Client: What are the target and the starting design, and how do they sit together?

Consultant: The target is a DUF551 domain-containing protein from Alphaproteobacteria, possibly a single domain of it: MGWNFNMDEAPRGHTEIRQRTVKNGAVAEYEHHVPARIIAAGNDGVVTVSRWLPKEGRWNMYSKDTPPMAWQPWPDHPEKTND

The starting design is an antibody Fv: VH: EVQLQQSGPELVKPGASVKMSCKASGYTSTGGLDHWVKQKPGQGLEWIGYIQLGDGDTKYNEKFKGKATLTSDKSSSTAYMELSSLTSEDSAVYYCARGNFLDYWGQGTLVTVSA VL: DIVMTQSPATLSVTPGDRVSLSCRASQSIFKGLHWYRQKSHESPRLLIKYVKHATSGIPSRFSGSGSGSDFTLSINSVEPEDVGVYYCQNSLNALRTFGSGTKLEIK

Computed backbone of the complex, before any changes:
């Protein structure tokens, strides 16, 4: 299993424009952040699940000072692998 | 491609202050860190501190507390460093660098403090 | 505070030589060690992250090893363009302490 040591390449999720109906029946648009999960390795030997926290500018479970050293993609569920 | 453009050289008198800038292009993350590094002529690198561009959070090398002040403007992806109460010991090239661990470097800003 | 000690201070070599540059931390920094090169009149350039992981565009002749407190940057066949000052840097905590540097020269 290969580790990617370039955290700039790790998926950070994306923003979607979503709609909701407000009181008078009008449609309002809003931004929704859809996270992407990764497997993250710390330089202390600990492996965690993580995701980018865009407002805090860090990977969850990791500080700004000590980001993950490497990452792997979050695996698909075994029943999803057949298409 | 990430490029960091620093402000031009400064010739200043002792006791004055100077404020320099570091603007990124090709770098869209507002959550990144902007680091500052001092290098006196013919000498090594000294880490001054960082600022988080998104929220303005800072960390300083204790040696530079009271000397350096880091600020930012996240809308323009620009970081600033102000040096106060300048002495001849502050004459150096000052680099900005961005990324997790100083991945991208500016060209440096030469500060010369001359009586 | 973590002190990063580099040796030798200056290394004079002939093109084609195999060289090793030493970096020692005053306490364990696990794998939080990075290497930079600064050529004359240029900005530093990050060569290697986390002991041994070369950044994009770095020639394969560069390699790093070590863990804990004792680290080495090796160049297996020095070329003239490798001249410069090499710095190690710790990233265990908020402080980004640099070593004093090793100057690599061609005889």
């Amino acid at each position: 299993m290969g580790w990617n040591f370039n955290m700039d390449e790790a998926p950070r999720g994306h923003t979607e424009i979503r709609q909701r109906t407000v009181k008078n029946g009008a449609v309002a648009e809003y931004e929704h952040h859809v996270p992407a999960r990764i497997i993250a390795a710390g330089n202390d030997g600990v492996v965690t699940v993580s995701r980018w926290l865009p407002k805090e500018g860090r990977w969850n479970m990791y500080s700004k000072d000590t980001p993950p050293m490497a990452w792997q993609p979050w695996p698909d569920h075994p029943e999803k692998t057949n298409d | 491609e990430v490029q960091l453009q620093q402000s031009g050289p400064e010739l200043v008198k002792p006791g004055a202050s100077v404020k320099m800038s570091c603007k990124a292009s090709g770098y869209t993350s507002t959550g990144g860190l902007d680091h500052w590094v001092k290098q006196k002529p013919g000498q090594g690198l000294e880490w001054i501190g960082y600022i988080q561009l998104g929220d303005g959070d800072t960390k300083y090398n204790e040696k530079f507390k009271g000397k350096a002040t880091l600020t930012s403007d996240k809308s323009s992806s620009t970081a600033y460093m102000e040096l106060s109460s300048l002495t001849s010991e502050d004459s150096a090239v000052y680099y900005c660098a961005r990324g997790n661990f100083l991945d991208y470097w500016g060209q440096g800003t030469l500060v010369t403090v001359s009586a | 505070d973590i002190v990063m000690t580099q040796s030798p201070a200056t290394l004079s070599v002939t093109p084609g030589d195999r060289v090793s540059l030493s970096c020692r931390a005053s306490q364990s920094i696990f794998k939080g060690l990075h290497w930079y090169r600064q050529k004359s009149h240029e900005s530093p350039r990050l060569l290697i992250k986390y002991v041994k992981h070369a950044t994009s565009g770095i020639p394969s002749r560069f390699s790093g090893s070590g863990s804990g407190s004792d680290f080495t940057l090796s160049i297996n066949s020095v070329e003239p363009e490798d001249v410069g000052v090499y710095y190690c840097q710790n990233s265990l905590n908020a402080l980004r302490t640099f070593g004093s540097g090793t100057k690599l020269e061609i005889k």

The model cannot place this Fv on the target reliably. All structures and binding effects here are computed, and none has been tested experimentally. Numbering runs sequentially along each chain. Each candidate is compared with the parent, the best design so far.

Client: What does heavy-chain S29T do?

Consultant: Predicted affinity is about the same. Threonine adds a methyl group in CDR-H1, but neither version has a dependable pose, so Ser29 stays.

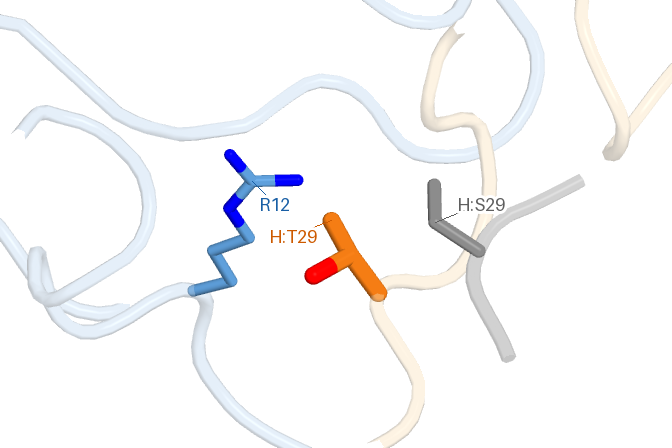
Heavy-chain S29T near target Arg12, with the old side chain gray, the new one orange and target residues blue. The close-ups each come from a single predicted structure, whose polar contacts are dashed; the text goes by what most predictions agree on, which may be fewer bonds.

Client: And light-chain H53L?

Consultant: It is expected to hurt. A polar ring in CDR-L2 becomes a hydrophobic branch, but with no settled pose, contacts cannot explain the drop. His53 stays.

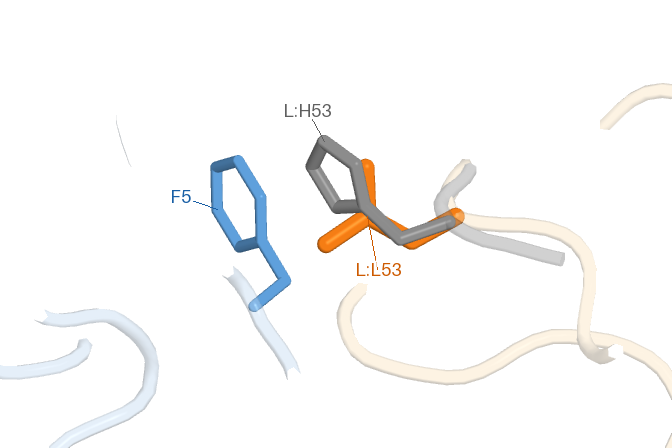
Light-chain H53L with target Phe5.

Client: How about heavy-chain G31E?

Consultant: Predicted binding hardly changes. The new CDR-H1 carboxylate leaves the placement just as uncertain, and it is not kept.

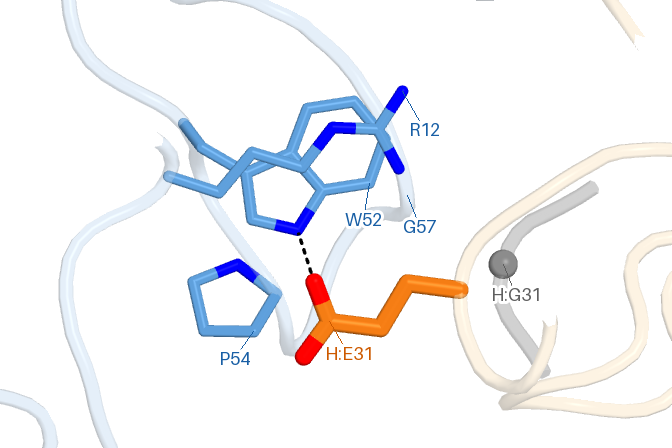
Heavy-chain G31E with target Arg12, Trp52, Pro54 and Gly57.

Client: What about light-chain N93T?

Consultant: This candidate is predicted to bind much like the parent. Exchanging one small polar residue for another in CDR-L3 yields no reliable pose, so Asn93 remains.

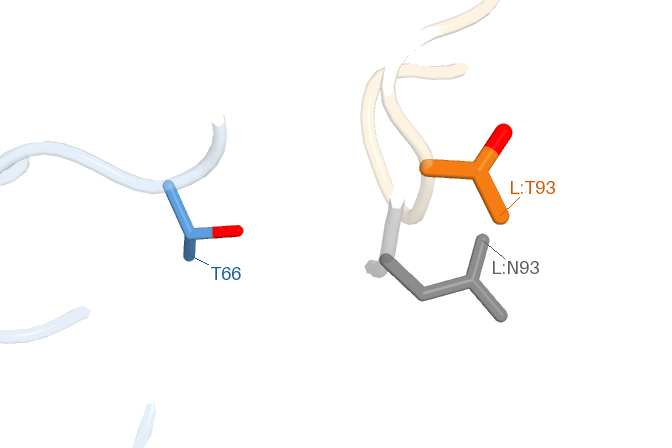
Light-chain N93T with target Thr66.

Client: And light-chain A94S?

Consultant: It is a better predicted binder and becomes the parent. The Fv now has a defined pose, in which this CDR-L3 serine hydrogen-bonds to target Asp65 and rests against it. A small hydroxyl side chain plausibly suits that acidic loop residue better than alanine's methyl.

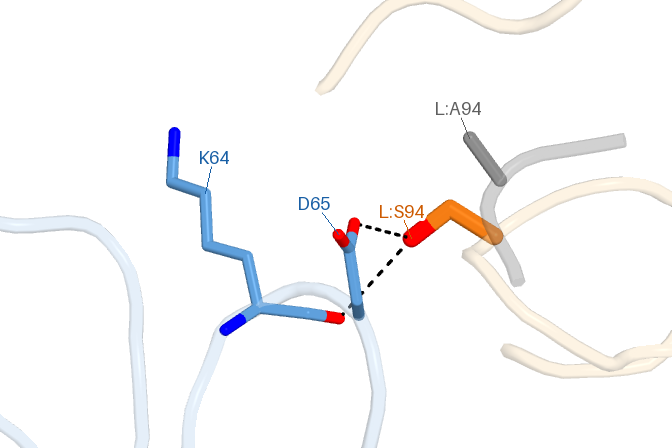
Light-chain A94S with target Lys64 and Asp65, the old binder laid onto the new pose.

Client: What does light-chain N93G do?

Consultant: Predicted affinity stays about level, so the parent stands. Asparagine and glycine both only graze target Asp65. Light-chain Ser94 loses its hydrogen bond to Asp65, and heavy-chain Asn100 its backbone bond to target Asp8. Possibly in compensation, heavy-chain Tyr50 bonds to Asp65, while heavy-chain Ser29 and Gln52 settle against target Asp8 and Lys64, respectively.

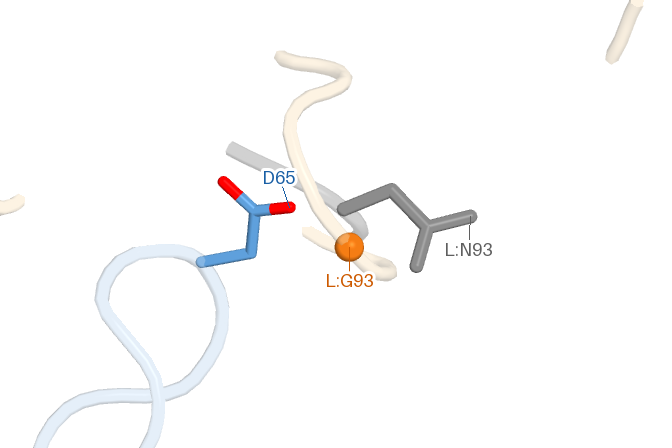
Light-chain N93G with target Asp65.

Client: How about heavy-chain Y104L with light-chain S91Y?

Consultant: Predicted affinity is far lower, and the pair is dropped. In the parent, CDR-H3 Tyr104 hydrogen-bonds to target Asn6, while CDR-L3 Ser91 has no lasting contact. The candidate has no reliable pose. Leucine cannot make that side-chain bond, and the added tyrosine may crowd the interface, but their effects cannot be separated.

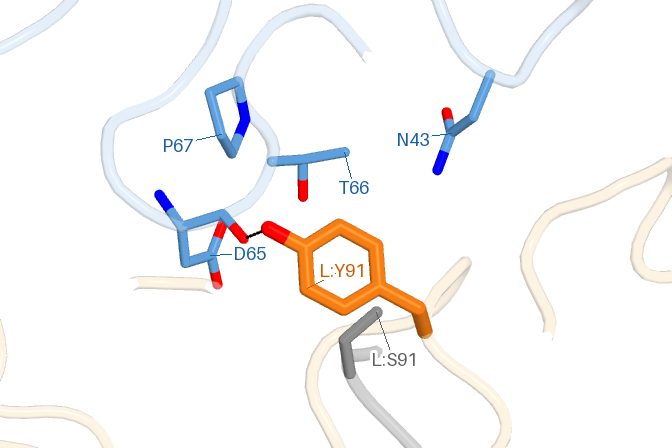
Light-chain S91Y with target Asn43, Asp65, Thr66 and Pro67.

Client: And heavy-chain G31T with light-chain S94E?

Consultant: Together they are expected to hurt greatly, so neither is kept. The backbone of Gly31 bonds to target Arg12 in the parent, and Ser94 engages target Asp65; afterward the placement is uncertain. Glutamate could repel Asp65, or threonine could strain CDR-H1, and either might be responsible.

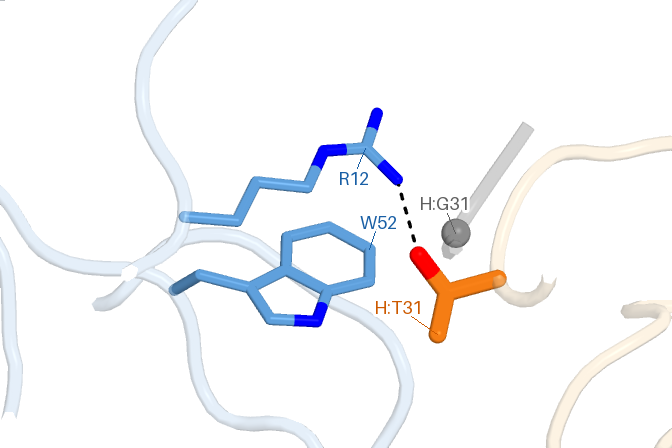
Heavy-chain G31T with target Arg12 and Trp52.

Client: What about heavy-chain Y27F?

Consultant: It is a much poorer predicted binder. Tyr27 in CDR-H1 lies against target Asp8, a helix residue, and hydrogen-bonds to it. Phenylalanine lacks only the hydroxyl, yet no dependable pose remains, suggesting that this hydroxyl helps anchor the Fv. Tyr27 stays.

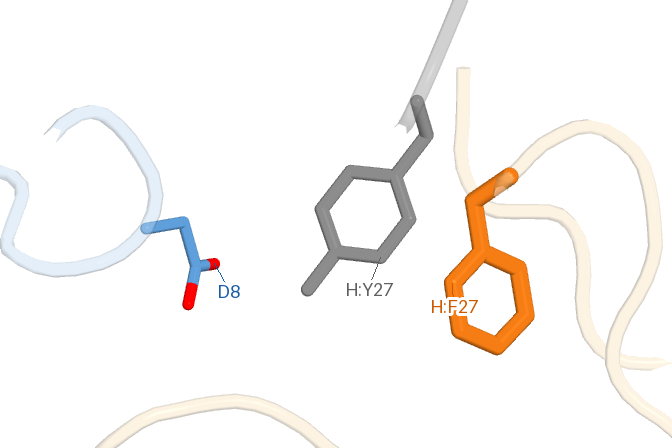
Heavy-chain Y27F with target Asp8.

Client: And heavy-chain D55K?

Consultant: The prediction is essentially unchanged, and Asp55 is retained. This CDR-H2 aspartate forms a salt bridge with target Lys64. The replacement lysine instead bonds to the backbone of the target's own Lys55 and leans on target Glu56, perhaps offsetting the loss. Heavy-chain Thr30 also takes over from Gly31 in bonding to target Arg12, and heavy-chain Ser29 meets target Asp8.

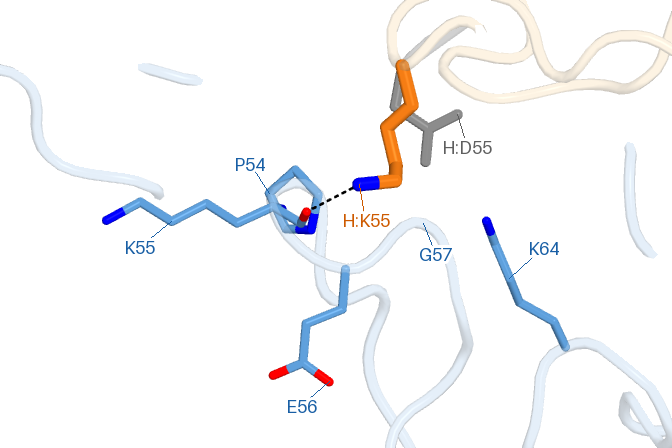
Heavy-chain D55K with target Pro54, Lys55, Glu56, Gly57 and Lys64.

Client: What does heavy-chain L33R do?

Consultant: It is expected to help, and it is carried forward. Leucine at this CDR-H1 position has no consistent target contact, whereas arginine hydrogen-bonds to the backbone of target Lys64. Its length and hydrogen-bond donors probably let it reach that loop. Heavy-chain Lys59 also gains a salt bridge with target Asp65.

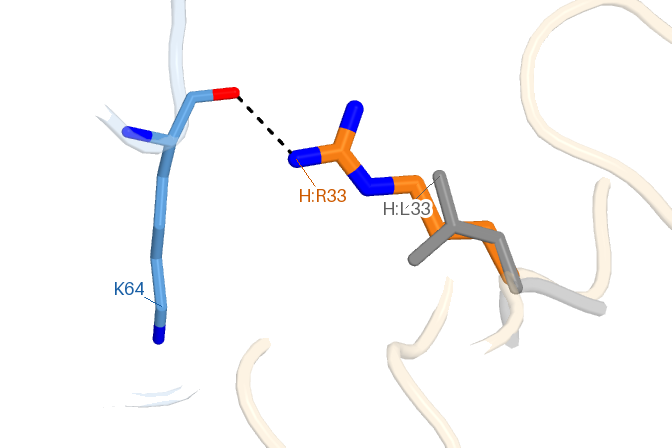
Heavy-chain L33R with target Lys64.

Client: How about heavy-chain F101G?

Consultant: Predicted affinity is higher, making this the new parent. Neither residue holds a contact with the target, so the effect looks indirect: removing the ring may let CDR-H3 settle differently. In the heavy chain, the backbone of Gly99 now bonds to target Asp8, Asn100 bonds to the backbone of target Phe5, and Asp57 rests against target Lys64. Heavy-chain Asp103 also no longer sits close to the like-charged Asp8. Light-chain Ser94 gives up a bond to the Lys64 backbone and its packing against target Asp65.

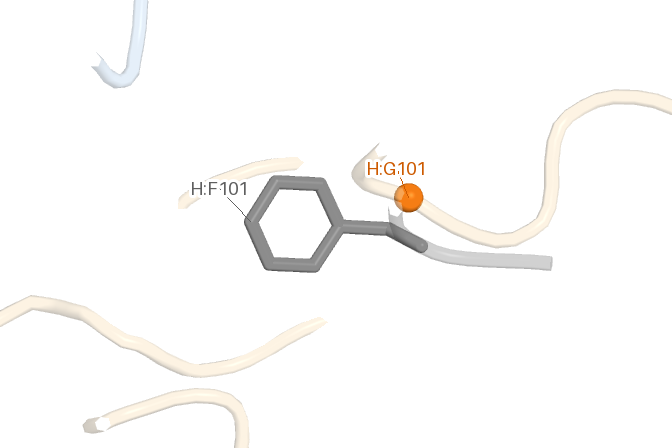
Heavy-chain F101G, with no target residue close enough to be drawn.

Client: And heavy-chain S29N with light-chain K31N?

Consultant: The pair gives a better predicted binder, and both enter the parent. Ser29 lies against target Asp8 and bonds to target Arg12; Asn29 touches and bonds to both, as suits an amide that can donate and accept. In CDR-L1, Lys31 has no persistent contact, while Asn31 rests on target Met69, a strand residue.

Heavy-chain Asn100 and light-chain Ser94 gain bonds to the backbones of target Met69 and Asp65, respectively, and Ser94 nestles against Asp65 again. The heavy chain loses its Gly31 and Gly99 backbone bonds and the Asp57 packing. Neither substitution can be credited alone.

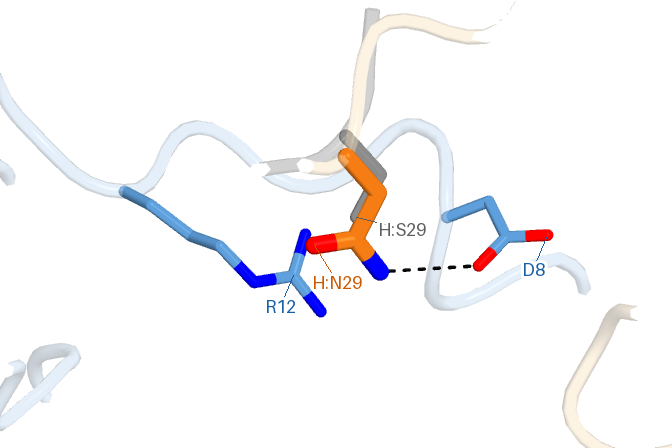
Heavy-chain S29N with target Asp8 and Arg12.

Client: What about light-chain Y50R?

Consultant: Predicted affinity is much lower, so Tyr50 stays. This CDR-L2 ring lies against target Met69, and with arginine the Fv cannot be placed reliably. A flexible, charged side chain probably suits that hydrophobic surface poorly.

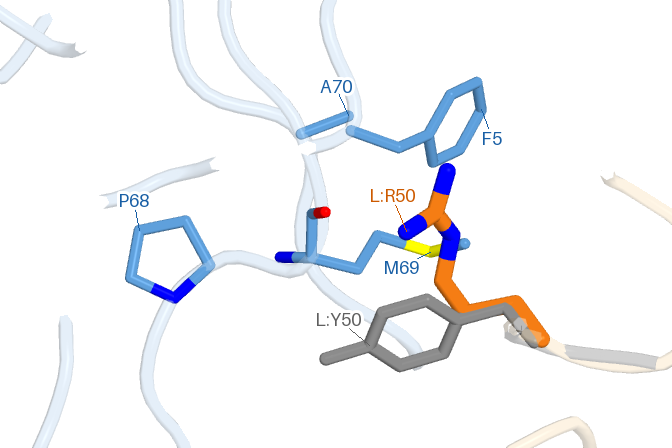
Light-chain Y50R with target Phe5, Pro68, Met69 and Ala70, the candidate laid onto the parent's pose.

Client: And light-chain K49G?

Consultant: It is expected to make little difference and is not adopted. The framework lysine lies along target Phe5 and bonds to its backbone, and glycine does neither. Light-chain Tyr50 comes to rest on Phe5, which may make up for the loss.

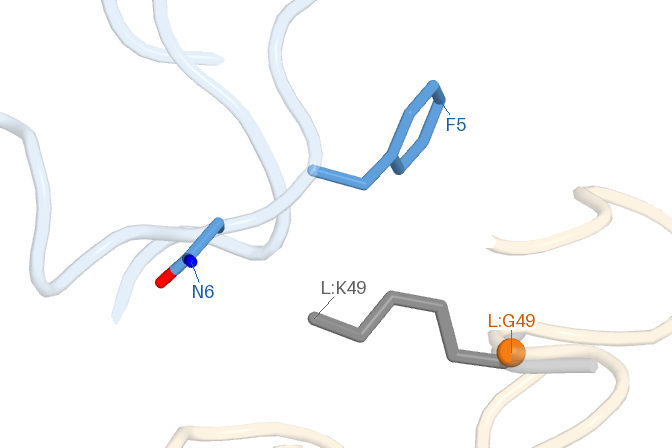
Light-chain K49G with target Phe5 and Asn6.

Client: How about heavy-chain T28I with heavy-chain R33N?

Consultant: That is a poorer predicted binder, so the parent stands. At CDR-H1 position 28, both residues only brush target Asp8. The shorter Asn33 loses arginine's bond to the target Lys64 backbone. Heavy-chain Asn100 loses its bond to target Met69, and heavy-chain Asp103 comes close to Asp8 again, although heavy-chain Gln52 gains contacts with target Gly57 and Lys64. Losing arginine is a plausible cause, but the pairing leaves that unproven.

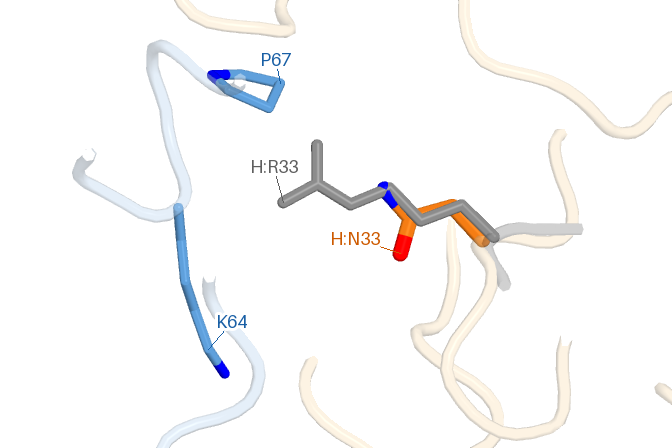
Heavy-chain R33N with target Lys64 and Pro67.

Client: Which design comes out best overall?

Consultant: The one with heavy-chain S29N, L33R and F101G and light-chain K31N and A94S: VH: EVQLQQSGPELVKPGASVKMSCKASGYTNTGGRDHWVKQKPGQGLEWIGYIQLGDGDTKYNEKFKGKATLTSDKSSSTAYMELSSLTSEDSAVYYCARGNGLDYWGQGTLVTVSA VL: DIVMTQSPATLSVTPGDRVSLSCRASQSIFNGLHWYRQKSHESPRLLIKYVKHATSGIPSRFSGSGSGSDFTLSINSVEPEDVGVYYCQNSLNSLRTFGSGTKLEIK

It is a far better predicted binder than the start, with a confidently modeled interface.

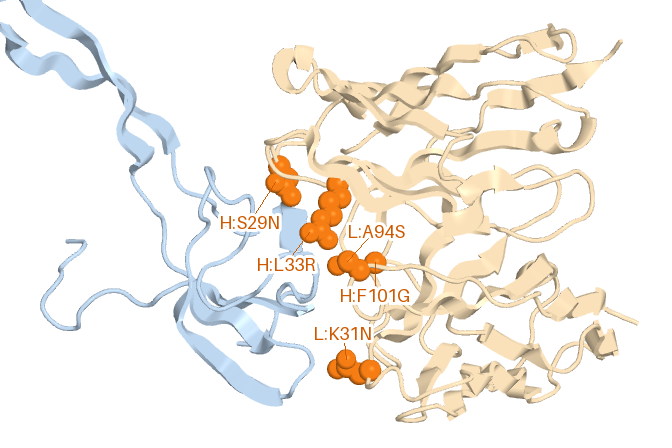
The whole final complex, target pale blue and binder pale orange, with side chains that differ from the start as orange spheres.

Client: What does this target want from a binder?

Consultant: The predictions favor hydrogen-bonding side chains around target Asp8 and Arg12: tyrosine at heavy-chain 27, hydroxyl included, and asparagine at 29. Heavy-chain Asn100 bonds to the backbone of target Phe5, Met7 and Met69, heavy-chain Tyr104 bonds to target Asn6, and glycine is preferred to phenylalanine at heavy-chain 101.

At the target's Lys64 and Asp65 loop, they favor a long donor, heavy-chain Arg33, and a small polar residue, light-chain Ser94. Heavy-chain Asp55 and Asp57 pair with Lys64, and heavy-chain Lys59 with Asp65, though Asp55 appears replaceable.

Target Met69 favors the ring of light-chain Tyr50, with light-chain Asn31 alongside. Target Phe5 is covered by light-chain His53 and the seemingly dispensable Lys49.

The predictions argue against removing the heavy-chain Tyr27 hydroxyl or putting arginine at light-chain 50, and leucine at light-chain 53 fares poorly in the starting design. More tentatively, since these come from paired substitutions, they disfavor an acid at light-chain 94, bulk at light-chain 91, shortening heavy-chain Arg33 and replacing heavy-chain Tyr104 with leucine.